A phenylalanine on a surface loop sits at the centre of this site, ringed by side chains from both halves of an antibody Fv. The target is a molybdopterin oxidoreductase from the Terrabacteria group, or possibly one domain of it. Every structure and binding change here is computed, not measured.

Target sequence: MGEGTPVLLQTIVEFEGKGFFNPQMLDLRYVVPANRTTGMLYFRAGSTISSLVNVSILRNGQVLRYFPVAADSAIHVSLAIVEEHPAGTVLDVCVAGEGSGLLILDLGYLEV

Starting binder: VH: EVQLVESGGGLVQPGGSLRLSCAASGFDLSDYFIHWVRQAPGKGLEWVAYIFTAIGITSYADSVKGRFTISADTSKNTAYLQMNSLRAEDTAVYYCARFEYGRPTGLDYWGQGTLVTVSS VL: DIQMTQSPSSLSASVGDRVTITCRASQSISSNLAWYQQKPGKAPKLLIYSADLLESGVPSRFSGSRSGTDFTLTISSLQPEDFATYYCQQMYSSDATFGQGTKVEIK

The predicted pose of the binder on its target:
């Protein structure tokens, strides 16, 4: 996985939580293009919400990874080894939390 | 069949320690929160702590912070509540219960409880 | 902390009566409320999840509703096996607090 095309997915969303135990799907879907294989390079998130939020990455509707973000903070996770996702794979983002605030999401993919 | 079985309760003096176990069967802990809920004699239910083993997130009631530690061993499919610096007001039946992350709100399965008595 | 104020603390009723129990949250919790039944010496049993969804195996005489921060458990026609203590619980915040309980006694 040396060369490839980086794909960056960035958004700032207003988030109104339905509770820490009740994840909500965001409109931030990525579908692996035909004739490509994709790996996730990094996950970066910031939250202005005053309590813990849990960000989930879903692969074809099932949880792949969790990325908890502490109150009023930000994380960056570099992914050294990630399962490669074949063409047609759907990756979604869910967030669970209480209260309201802004979420800043920056996801990096590498298509090969 | 889903089951939760608590163990490790007993009589202990103030300032003492106990470790409670919540053995789970019929499901994998990895997608669940395990809650501890206690009930003092003749009193209502009081939430104590939970653990979400998938990401190691824990939470504690203010009344037990710094004294109790919740943990899990996924190889044994078991959650634990380490209780230190016990006080008379910690006397209660301790239940463990589960919640599947992402499902509608409610603790759907409960153990039968284990009694902890803190007395001189 | 989210406080859950449950009322009444106890009530007496006859078989066949309609019984209502209320629970008020100190702030908005959306629909993140559960109702439990507990009989003496037994573990609590989930009745209603997410404010108004009936748990599998629970009789249809039980129902839940929400109006803002007020939540109601209703038993449409009380049966002998329904004499128990009922609790609400919020699971909106990470603290998952309970109401104080309502004891339903035979008149």
């Amino acid at each position: 996985m040396g060369e490839g095309t980086p794909v960056l997915l960035q958004t700032i969303v207003e988030f109104e939580g339905k509770g820490f135990f009740n994840p909500q799907m965001l409109d931030l879907r990525y579908v692996v293009p035909a004739n490509r294989t994709t790996g996730m390079l990094y996950f970066r998130a910031g939250s202005t919400i005053s309590s813990l939020v849990n960000v989930s990455i879903l692969r074809n509707g099932q949880v792949l990874r969790y990325f908890p973000v502490a109150a009023d903070s930000a994380i960056h996770v570099s992914l050294a080894i990630v399962e490669e996702h074949p063409a047609g794979t759907v990756l979604d983002v869910c967030v669970a939390g209480e209260g309201s605030g802004l979420l800043i999401l920056d996801l990096g993919y590498l298509e090969v | 069949e889903v089951q939760l079985v608590e163990s490790g309760g007993g009589l202990v003096q103030p300032g003492g320690s106990l470790r409670l176990s919540c053995a789970a069967s019929g499901f994998d802990l990895s997608d669940y929160f395990i809650h501890w809920v206690r009930q003092a004699p003749g009193k209502g239910l009081e939430w104590v702590a939970y653990i979400f083993t998938a990401i190691g997130i824990t939470s504690y009631a203010d009344s037990v912070k710094g004294r109790f530690t919740i943990s899990a061993d996924t190889s044994k499919n078991t959650a634990y509540l380490q209780m230190n610096s016990l006080r008379a007001e910690d006397t209660a039946v301790y239940y463990c219960a589960r919640f599947e992350y992402g499902r509608p709100t409610g603790l759907d399965y409960w153990g039968q409880g284990t009694l902890v008595t803190v007395s001189s | 902390d989210i406080q859950m104020t449950q009322s009444p603390s106890s009530l007496s009723a006859s078989v066949g009566d309609r019984v209502t129990i209320t629970c008020r949250a100190s702030q908005s919790i959306s629909s993140n409320l559960a109702w439990y039944q507990q009989k003496p010496g037994k573990a609590p049993k989930l009745l209603i999840y997410s404010a108004d969804l009936l748990e599998s195996g629970v009789p249809s005489r039980f129902s839940g509703s929400r109006s803002g921060t007020d939540f109601t458990l209703t038993i449409s026609s009380l049966q002998p096996e329904d004499f128990a203590t009922y609790y609400c619980q919020q699971m909106y915040s990470s603290d998952a607090t309970f109401g104080q309980g309502t004891k339903v006694e035979i008149k």

Numbering is sequential along each chain rather than by an antibody scheme. Binder residues carry VH or VL, and all others belong to the target.

That phenylalanine, target F21, starts out against VH F33, VH Y50, VH F99, VH Y101 and VL M91. VL N32 and VL Y92 hydrogen-bond to the backbone of its loop, while CDR-H2 lies over target Y66 and P68 on a strand. Each candidate is built from and compared with the best design so far, called the template.

Put simply, VL S94→T/VL A96→P is predicted to make the binder stick far more tightly. In CDR-L3, the serine only grazes target F21 and E98, whereas threonine, with its extra methyl group, rests against F20. Neither alanine nor proline at VL 96 makes steady contact at this stage, though proline may stiffen the loop. The credit cannot be divided, and both substitutions enter the template.

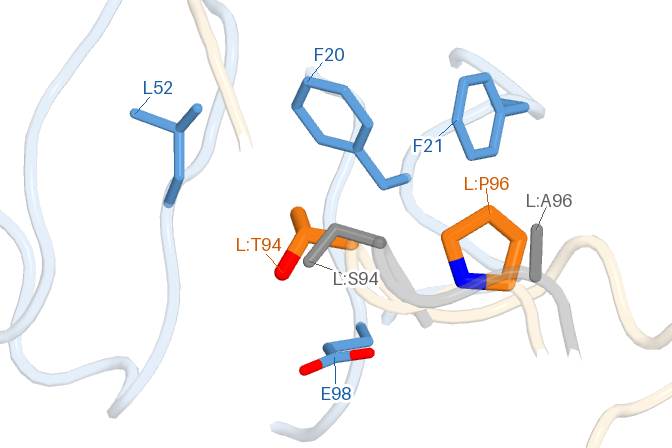
VL S94→T/VL A96→P near target F20, F21 and E98, with old side chains gray, new ones orange and target residues blue. Here and below, any dashes link polar atoms that lie close in one sampled model; the text counts only contacts that most of the models share.

VH Y50→R/VL N32→D probably leaves binding much weaker, according to the model. In the template, VH Y50 of CDR-H2 touches target F21, and VL N32 of CDR-L1 hydrogen-bonds to the K18 backbone. The candidate cannot be placed reliably, so we can only infer that a charge suits one or both spots poorly. The template stays.

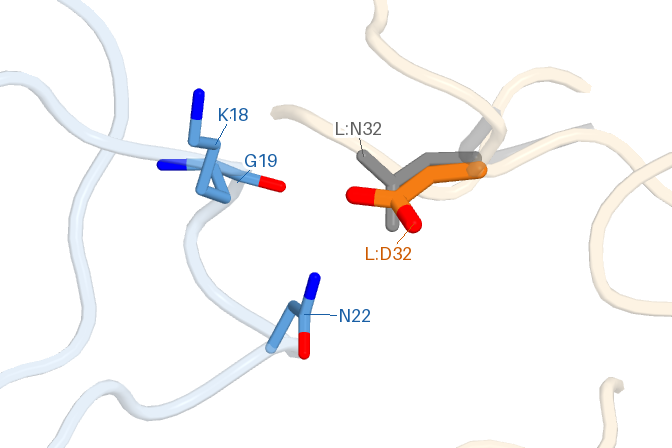
VL N32→D, overlaid on the template's pose, near target K18, G19 and N22.

Carrying VL M91→W, the binder is severely impaired in predicted binding. The flexible CDR-L3 methionine fits against target F21, and a rigid, bulky indole may simply find no room there. No trustworthy pose emerges to check that idea, and methionine is retained.

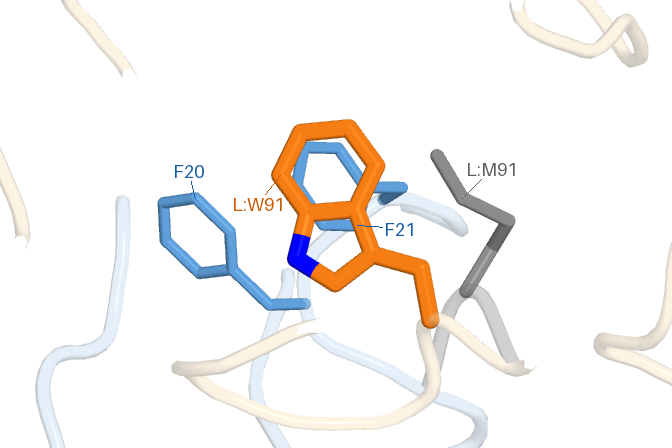
VL M91→W, overlaid on the template's pose, beside target F20 and F21.

In short, VH Y50→A/VL Y92→H loosens the predicted grip. Alanine cannot reach target F21 as the tyrosine does. In CDR-L3, histidine preserves the contacts with K18, G19 and E98 and the main-chain bond to F20, but bonds to the backbone of E98 instead of G99. The gap beside F21 is a plausible cost, although histidine may contribute. Neither is kept.

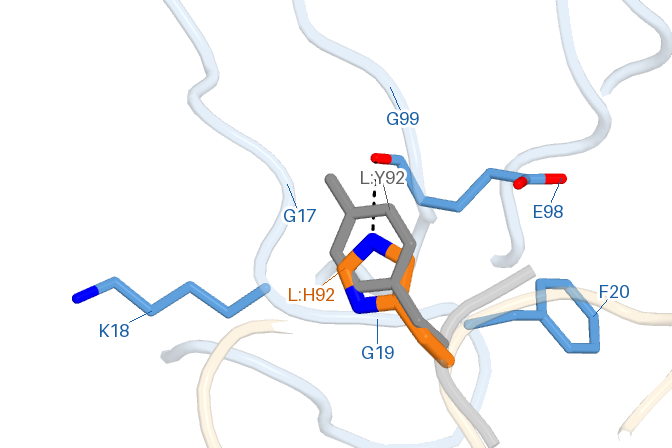
VL Y92→H among target K18, G19, F20, E98 and G99.

VH Y101→W/VL M91→R is expected to leave the binder holding less tightly. In CDR-H3, tryptophan spreads over more of the target, including S56, and trades a hydrogen bond to N54 for one to the F20 backbone. Arginine only brushes F21, where methionine fits closely, and VH I57 loses P68. Poorer nonpolar cover of F21 may outweigh anything the larger ring offers. The template stands.

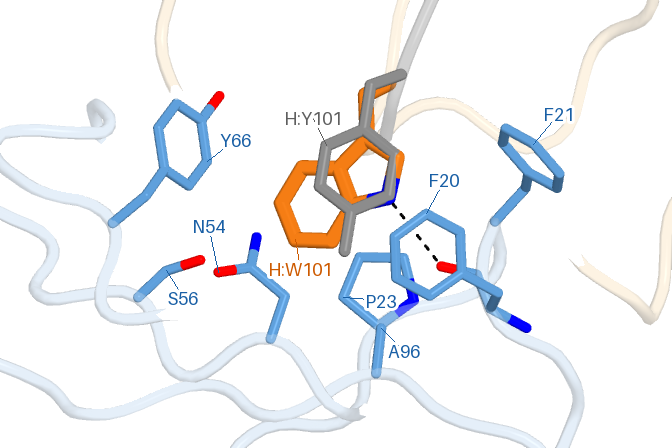
VH Y101→W with target F20, F21, P23, N54, S56 and Y66.

With VL N32→T, computed binding is impaired relative to the template. Threonine merely skims target K18 and N22, the hydrogen bond to the K18 backbone disappears, and VH I57 leaves P68. This single substitution suggests that the reach of the asparagine amide matters, beyond its being polar. Asparagine stays.

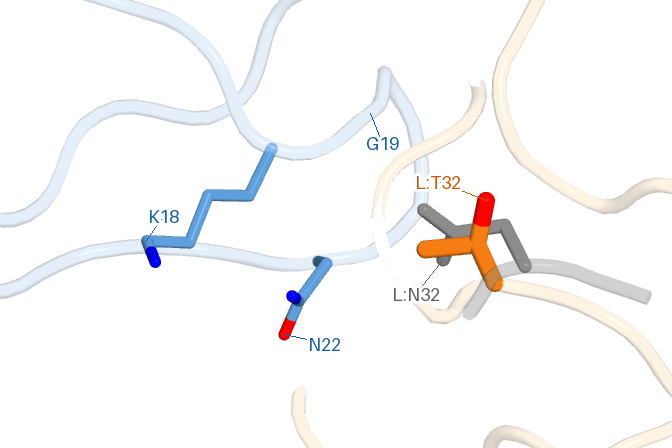
VL N32→T beside target K18, G19 and N22.

Put simply, VH F52→L/VL N32→M makes the modelled binder stick less tightly. Leucine in CDR-H2 meets target Y66, as phenylalanine does. Methionine leans on N22 but cannot reproduce the bond to the K18 backbone, while VH Y101 gains packing against N54 and loses F21. The missing amide is again a suspect, and the pair is dropped.

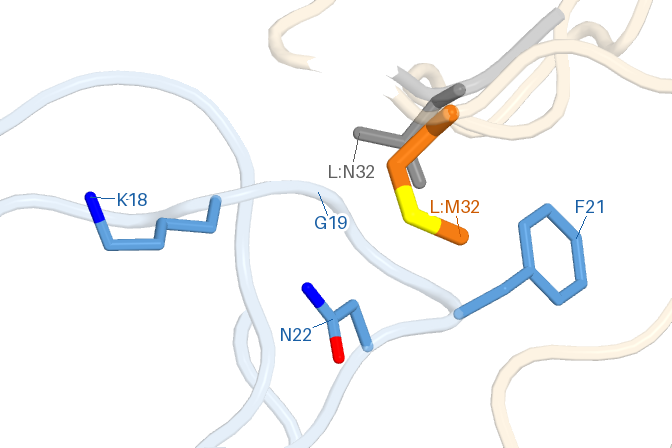
VL N32→M near target K18, F21 and N22.

VH F99→L/VL Y92→N probably leaves binding far weaker, as the model predicts it. Both remove an aromatic ring: VH F99 in CDR-H3 borders target F21, and VL Y92 lies across K18, G19 and E98. Without a dependable pose, the new contacts are unknown, and neither substitution can be singled out. The template is unchanged.

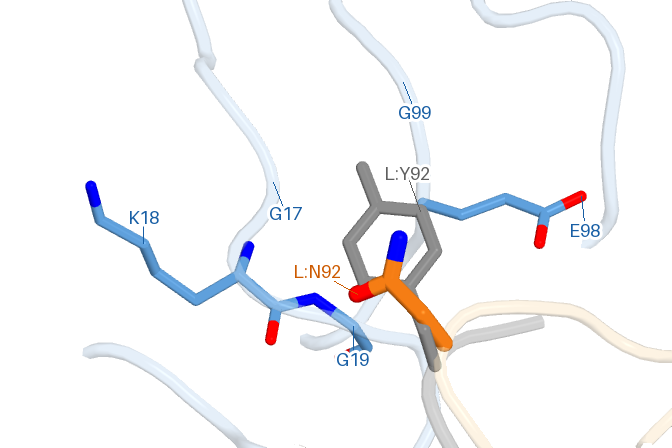
VL Y92→N, overlaid on the template's pose, near target K18, G19, E98 and G99.

Carrying VH T105→P/VL T94→I, the binder is improved in predicted binding. The CDR-H3 threonine has no lasting contact, but proline reaches target F21 and N22. Isoleucine stays against F20 and adds a hydrogen bond from its backbone to E98. VL N32 also gains a bond to N22, although VH I57 loses P68 and VH Y101 loses F21. A closer fit around the target loop may explain the gain, and both substitutions join the template.

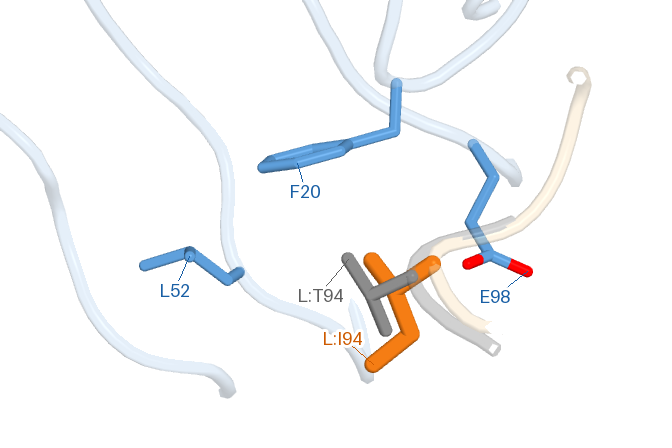
VL T94→I with target F20, L52 and E98.

In plain terms, VL I94→S weakens the predicted hold. Serine still touches target F20 and keeps the backbone bond to E98, so the local contacts do not explain the drop. It does offer the ring less nonpolar surface, and VL N32 loses its bond to N22; either could matter. Isoleucine remains.

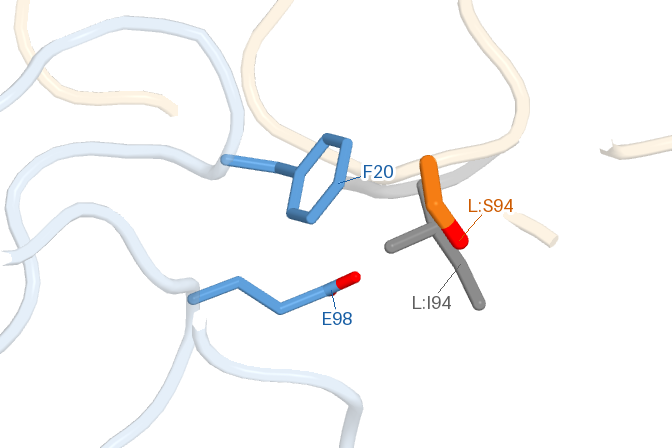
VL I94→S beside target F20 and E98.

VL S30→T/VL N32→L is expected to leave the binder attached far less tightly. At VL 30 in CDR-L1, both residues scarcely reach target K18. Leucine is close to asparagine in size and rests on N22, but cannot form its hydrogen bonds to N22 and the K18 backbone. That loss is the likelier cause, and neither substitution is adopted.

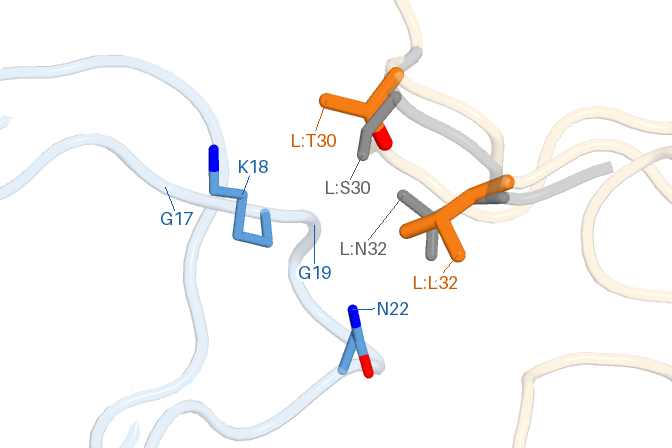
VL S30→T/VL N32→L near target G17, K18, G19 and N22.

Bearing VH Y50→V/VL Y92→R, the binder is greatly impaired in computed binding. Valine makes no steady contact, and target F21 loses VH P105 as well as the tyrosine. Arginine keeps K18, G19 and the main-chain bond to F20, and bonds to the G17 and E98 backbones, but gives up the packing against E98 and the bond to G99. New polar contacts apparently do not repay the lost rings, so the template stays.

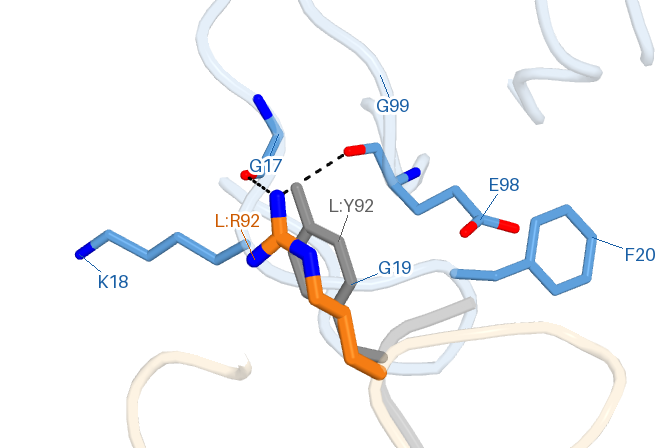
VL Y92→R among target G17, K18, G19, F20, E98 and G99.

Put simply, VH F52→L/VH A54→P makes the binder stick more tightly in the prediction. By now VH F52 only grazes target Y66; leucine settles against it, while proline draws back from the contact alanine makes. Elsewhere, VH D31 gains a hydrogen bond to Y66, VH H35 reaches F21 and VH Y50 reaches F20, while VH I55 loses P68 and VH I57 loses F20 and L52. This looks like a reseating of CDR-H2, and the pair enters the template together.

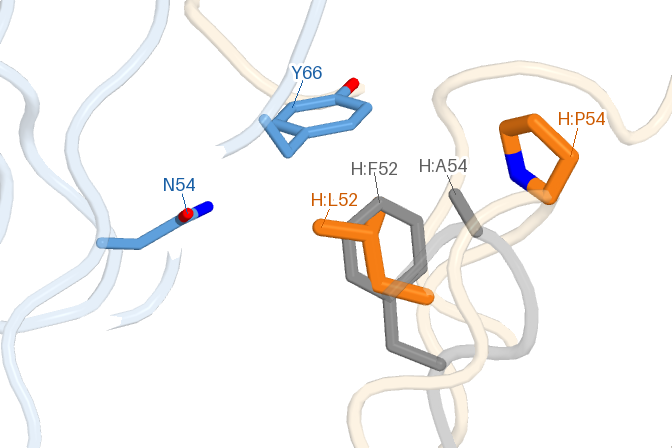
VH F52→L/VH A54→P beside target N54 and Y66.

VL M91→L/VL Y92→S probably leaves binding looser, going by the model. Leucine still meets target F21. Serine keeps the main-chain bond to F20 and bonds to E98, but no longer covers K18, G19 and E98, and VL I94 loses its own bond to E98. The missing tyrosine ring is the more obvious explanation, though it is not isolated. Both are set aside.

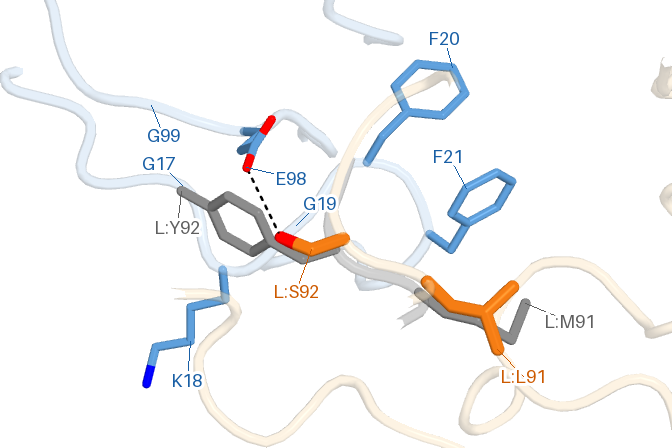
VL M91→L/VL Y92→S with target K18, G19, F20, F21 and E98.

Carrying VH I55→V, the binder improves on the template in predicted binding. Although one carbon smaller, valine keeps target Y66 and restores this CDR-H2 position's contact with P68, while VH D31 now also presses against Y66. Trimming the side chain may let the loop sit closer to the strand. Valine is carried forward.

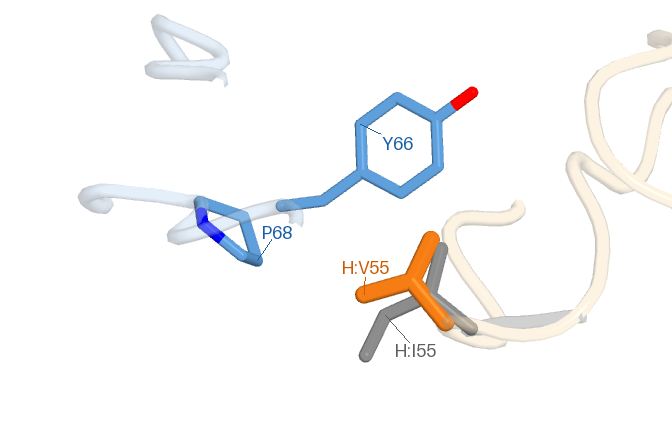
VH I55→V beside target Y66 and P68.

In short, VH F99→L is predicted to make the binder stick about as well as before. Leucine takes over the contact with target F21, although VH P105 loses its own. Aromaticity thus seems dispensable here, which hints that the earlier VH F99→L/VL Y92→N suffers from the tyrosine's removal or from the combination. The template keeps phenylalanine.

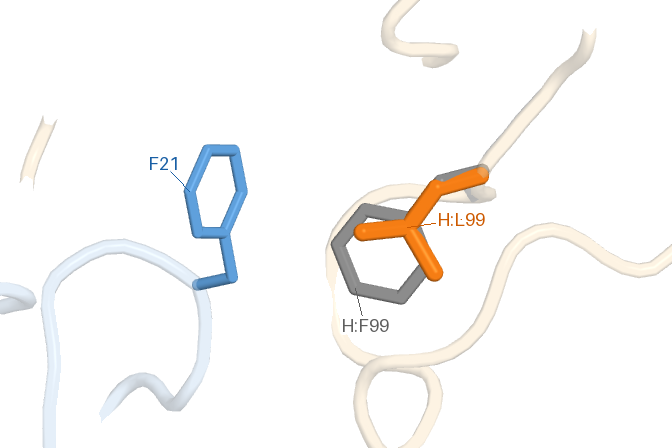
VH F99→L next to target F21.

VH D31→N/VL Y92→Q is expected to leave the binder gripping less firmly. In CDR-H1, asparagine preserves the packing and hydrogen bond with target Y66 and adds V63. Glutamine bonds to the F20 and E98 backbones but loses the tyrosine's cover of K18, G19 and E98 and its bond to G99. Suspicion again falls on VL 92, and neither substitution is kept.

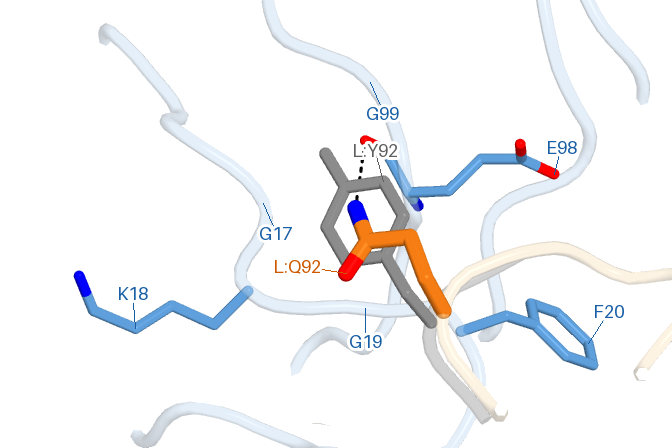
VL Y92→Q among target K18, G19, F20, E98 and G99.

With VH Y50→F, the binder is essentially unchanged in modelled binding. Either ring lies against target F20 and F21, suggesting that the hydroxyl contributes little. The template retains tyrosine.

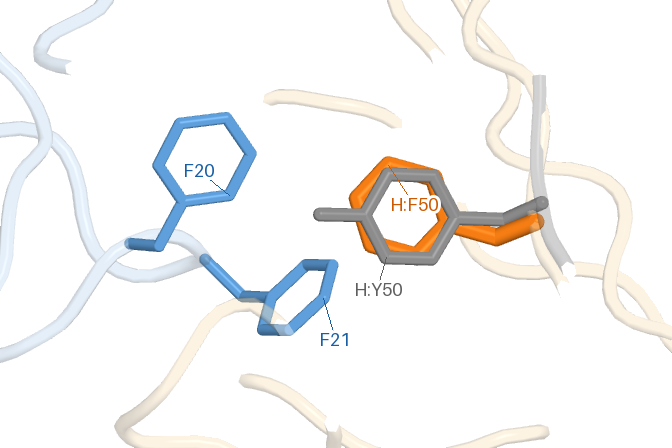
VH Y50→F beside target F20 and F21.

The best design therefore carries VH F52→L/VH A54→P/VH I55→V/VH T105→P and VL S94→I/VL A96→P. It is predicted to bind far better than the starting binder, with a confidently modelled interface.

Final binder: VH: EVQLVESGGGLVQPGGSLRLSCAASGFDLSDYFIHWVRQAPGKGLEWVAYILTPVGITSYADSVKGRFTISADTSKNTAYLQMNSLRAEDTAVYYCARFEYGRPPGLDYWGQGTLVTVSS VL: DIQMTQSPSSLSASVGDRVTITCRASQSISSNLAWYQQKPGKAPKLLIYSADLLESGVPSRFSGSRSGTDFTLTISSLQPEDFATYYCQQMYSIDPTFGQGTKVEIK

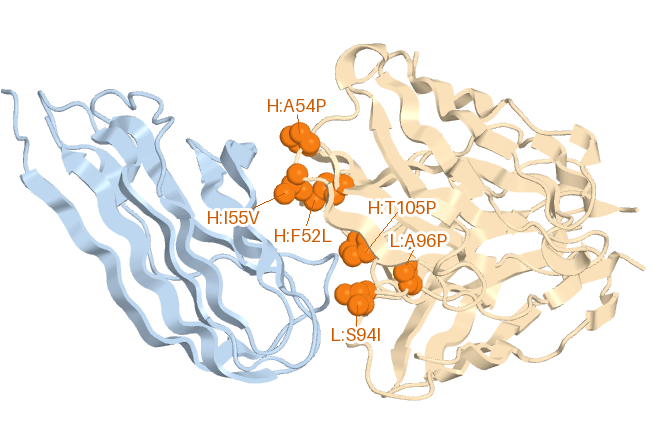
The whole final complex, with the target pale blue, the binder pale orange and side chains that differ from the start as orange spheres.

The predictions favor, first, a largely nonpolar enclosure for target F20 and F21, built from VH F33, VH H35, VH Y50, VH F99, VH P105, VL M91, VL I94 and VL P96. VH 50 appears to want an aromatic ring, with or without its hydroxyl, whereas VH 99 accepts leucine. VL 94 prefers isoleucine to serine, and VL 91 does best with flexible methionine.

Around that enclosure they favor asparagine at VL 32, bonding to target K18 and N22, and tyrosine at VL 92, spanning K18, G19 and E98. Every candidate replacing either fares worse, although VL 92 is never changed alone. Over target Y66 and P68 they favor compact aliphatic residues, VH L52 and VH V55, accompanied by VH P54, with VH D31 and VH Y101 also meeting Y66.

They argue against tryptophan at VL 91 and, on the evidence of paired substitutions, against arginine beside target F21, small residues at VH 50, and trading the VL Y92 ring for polar contacts.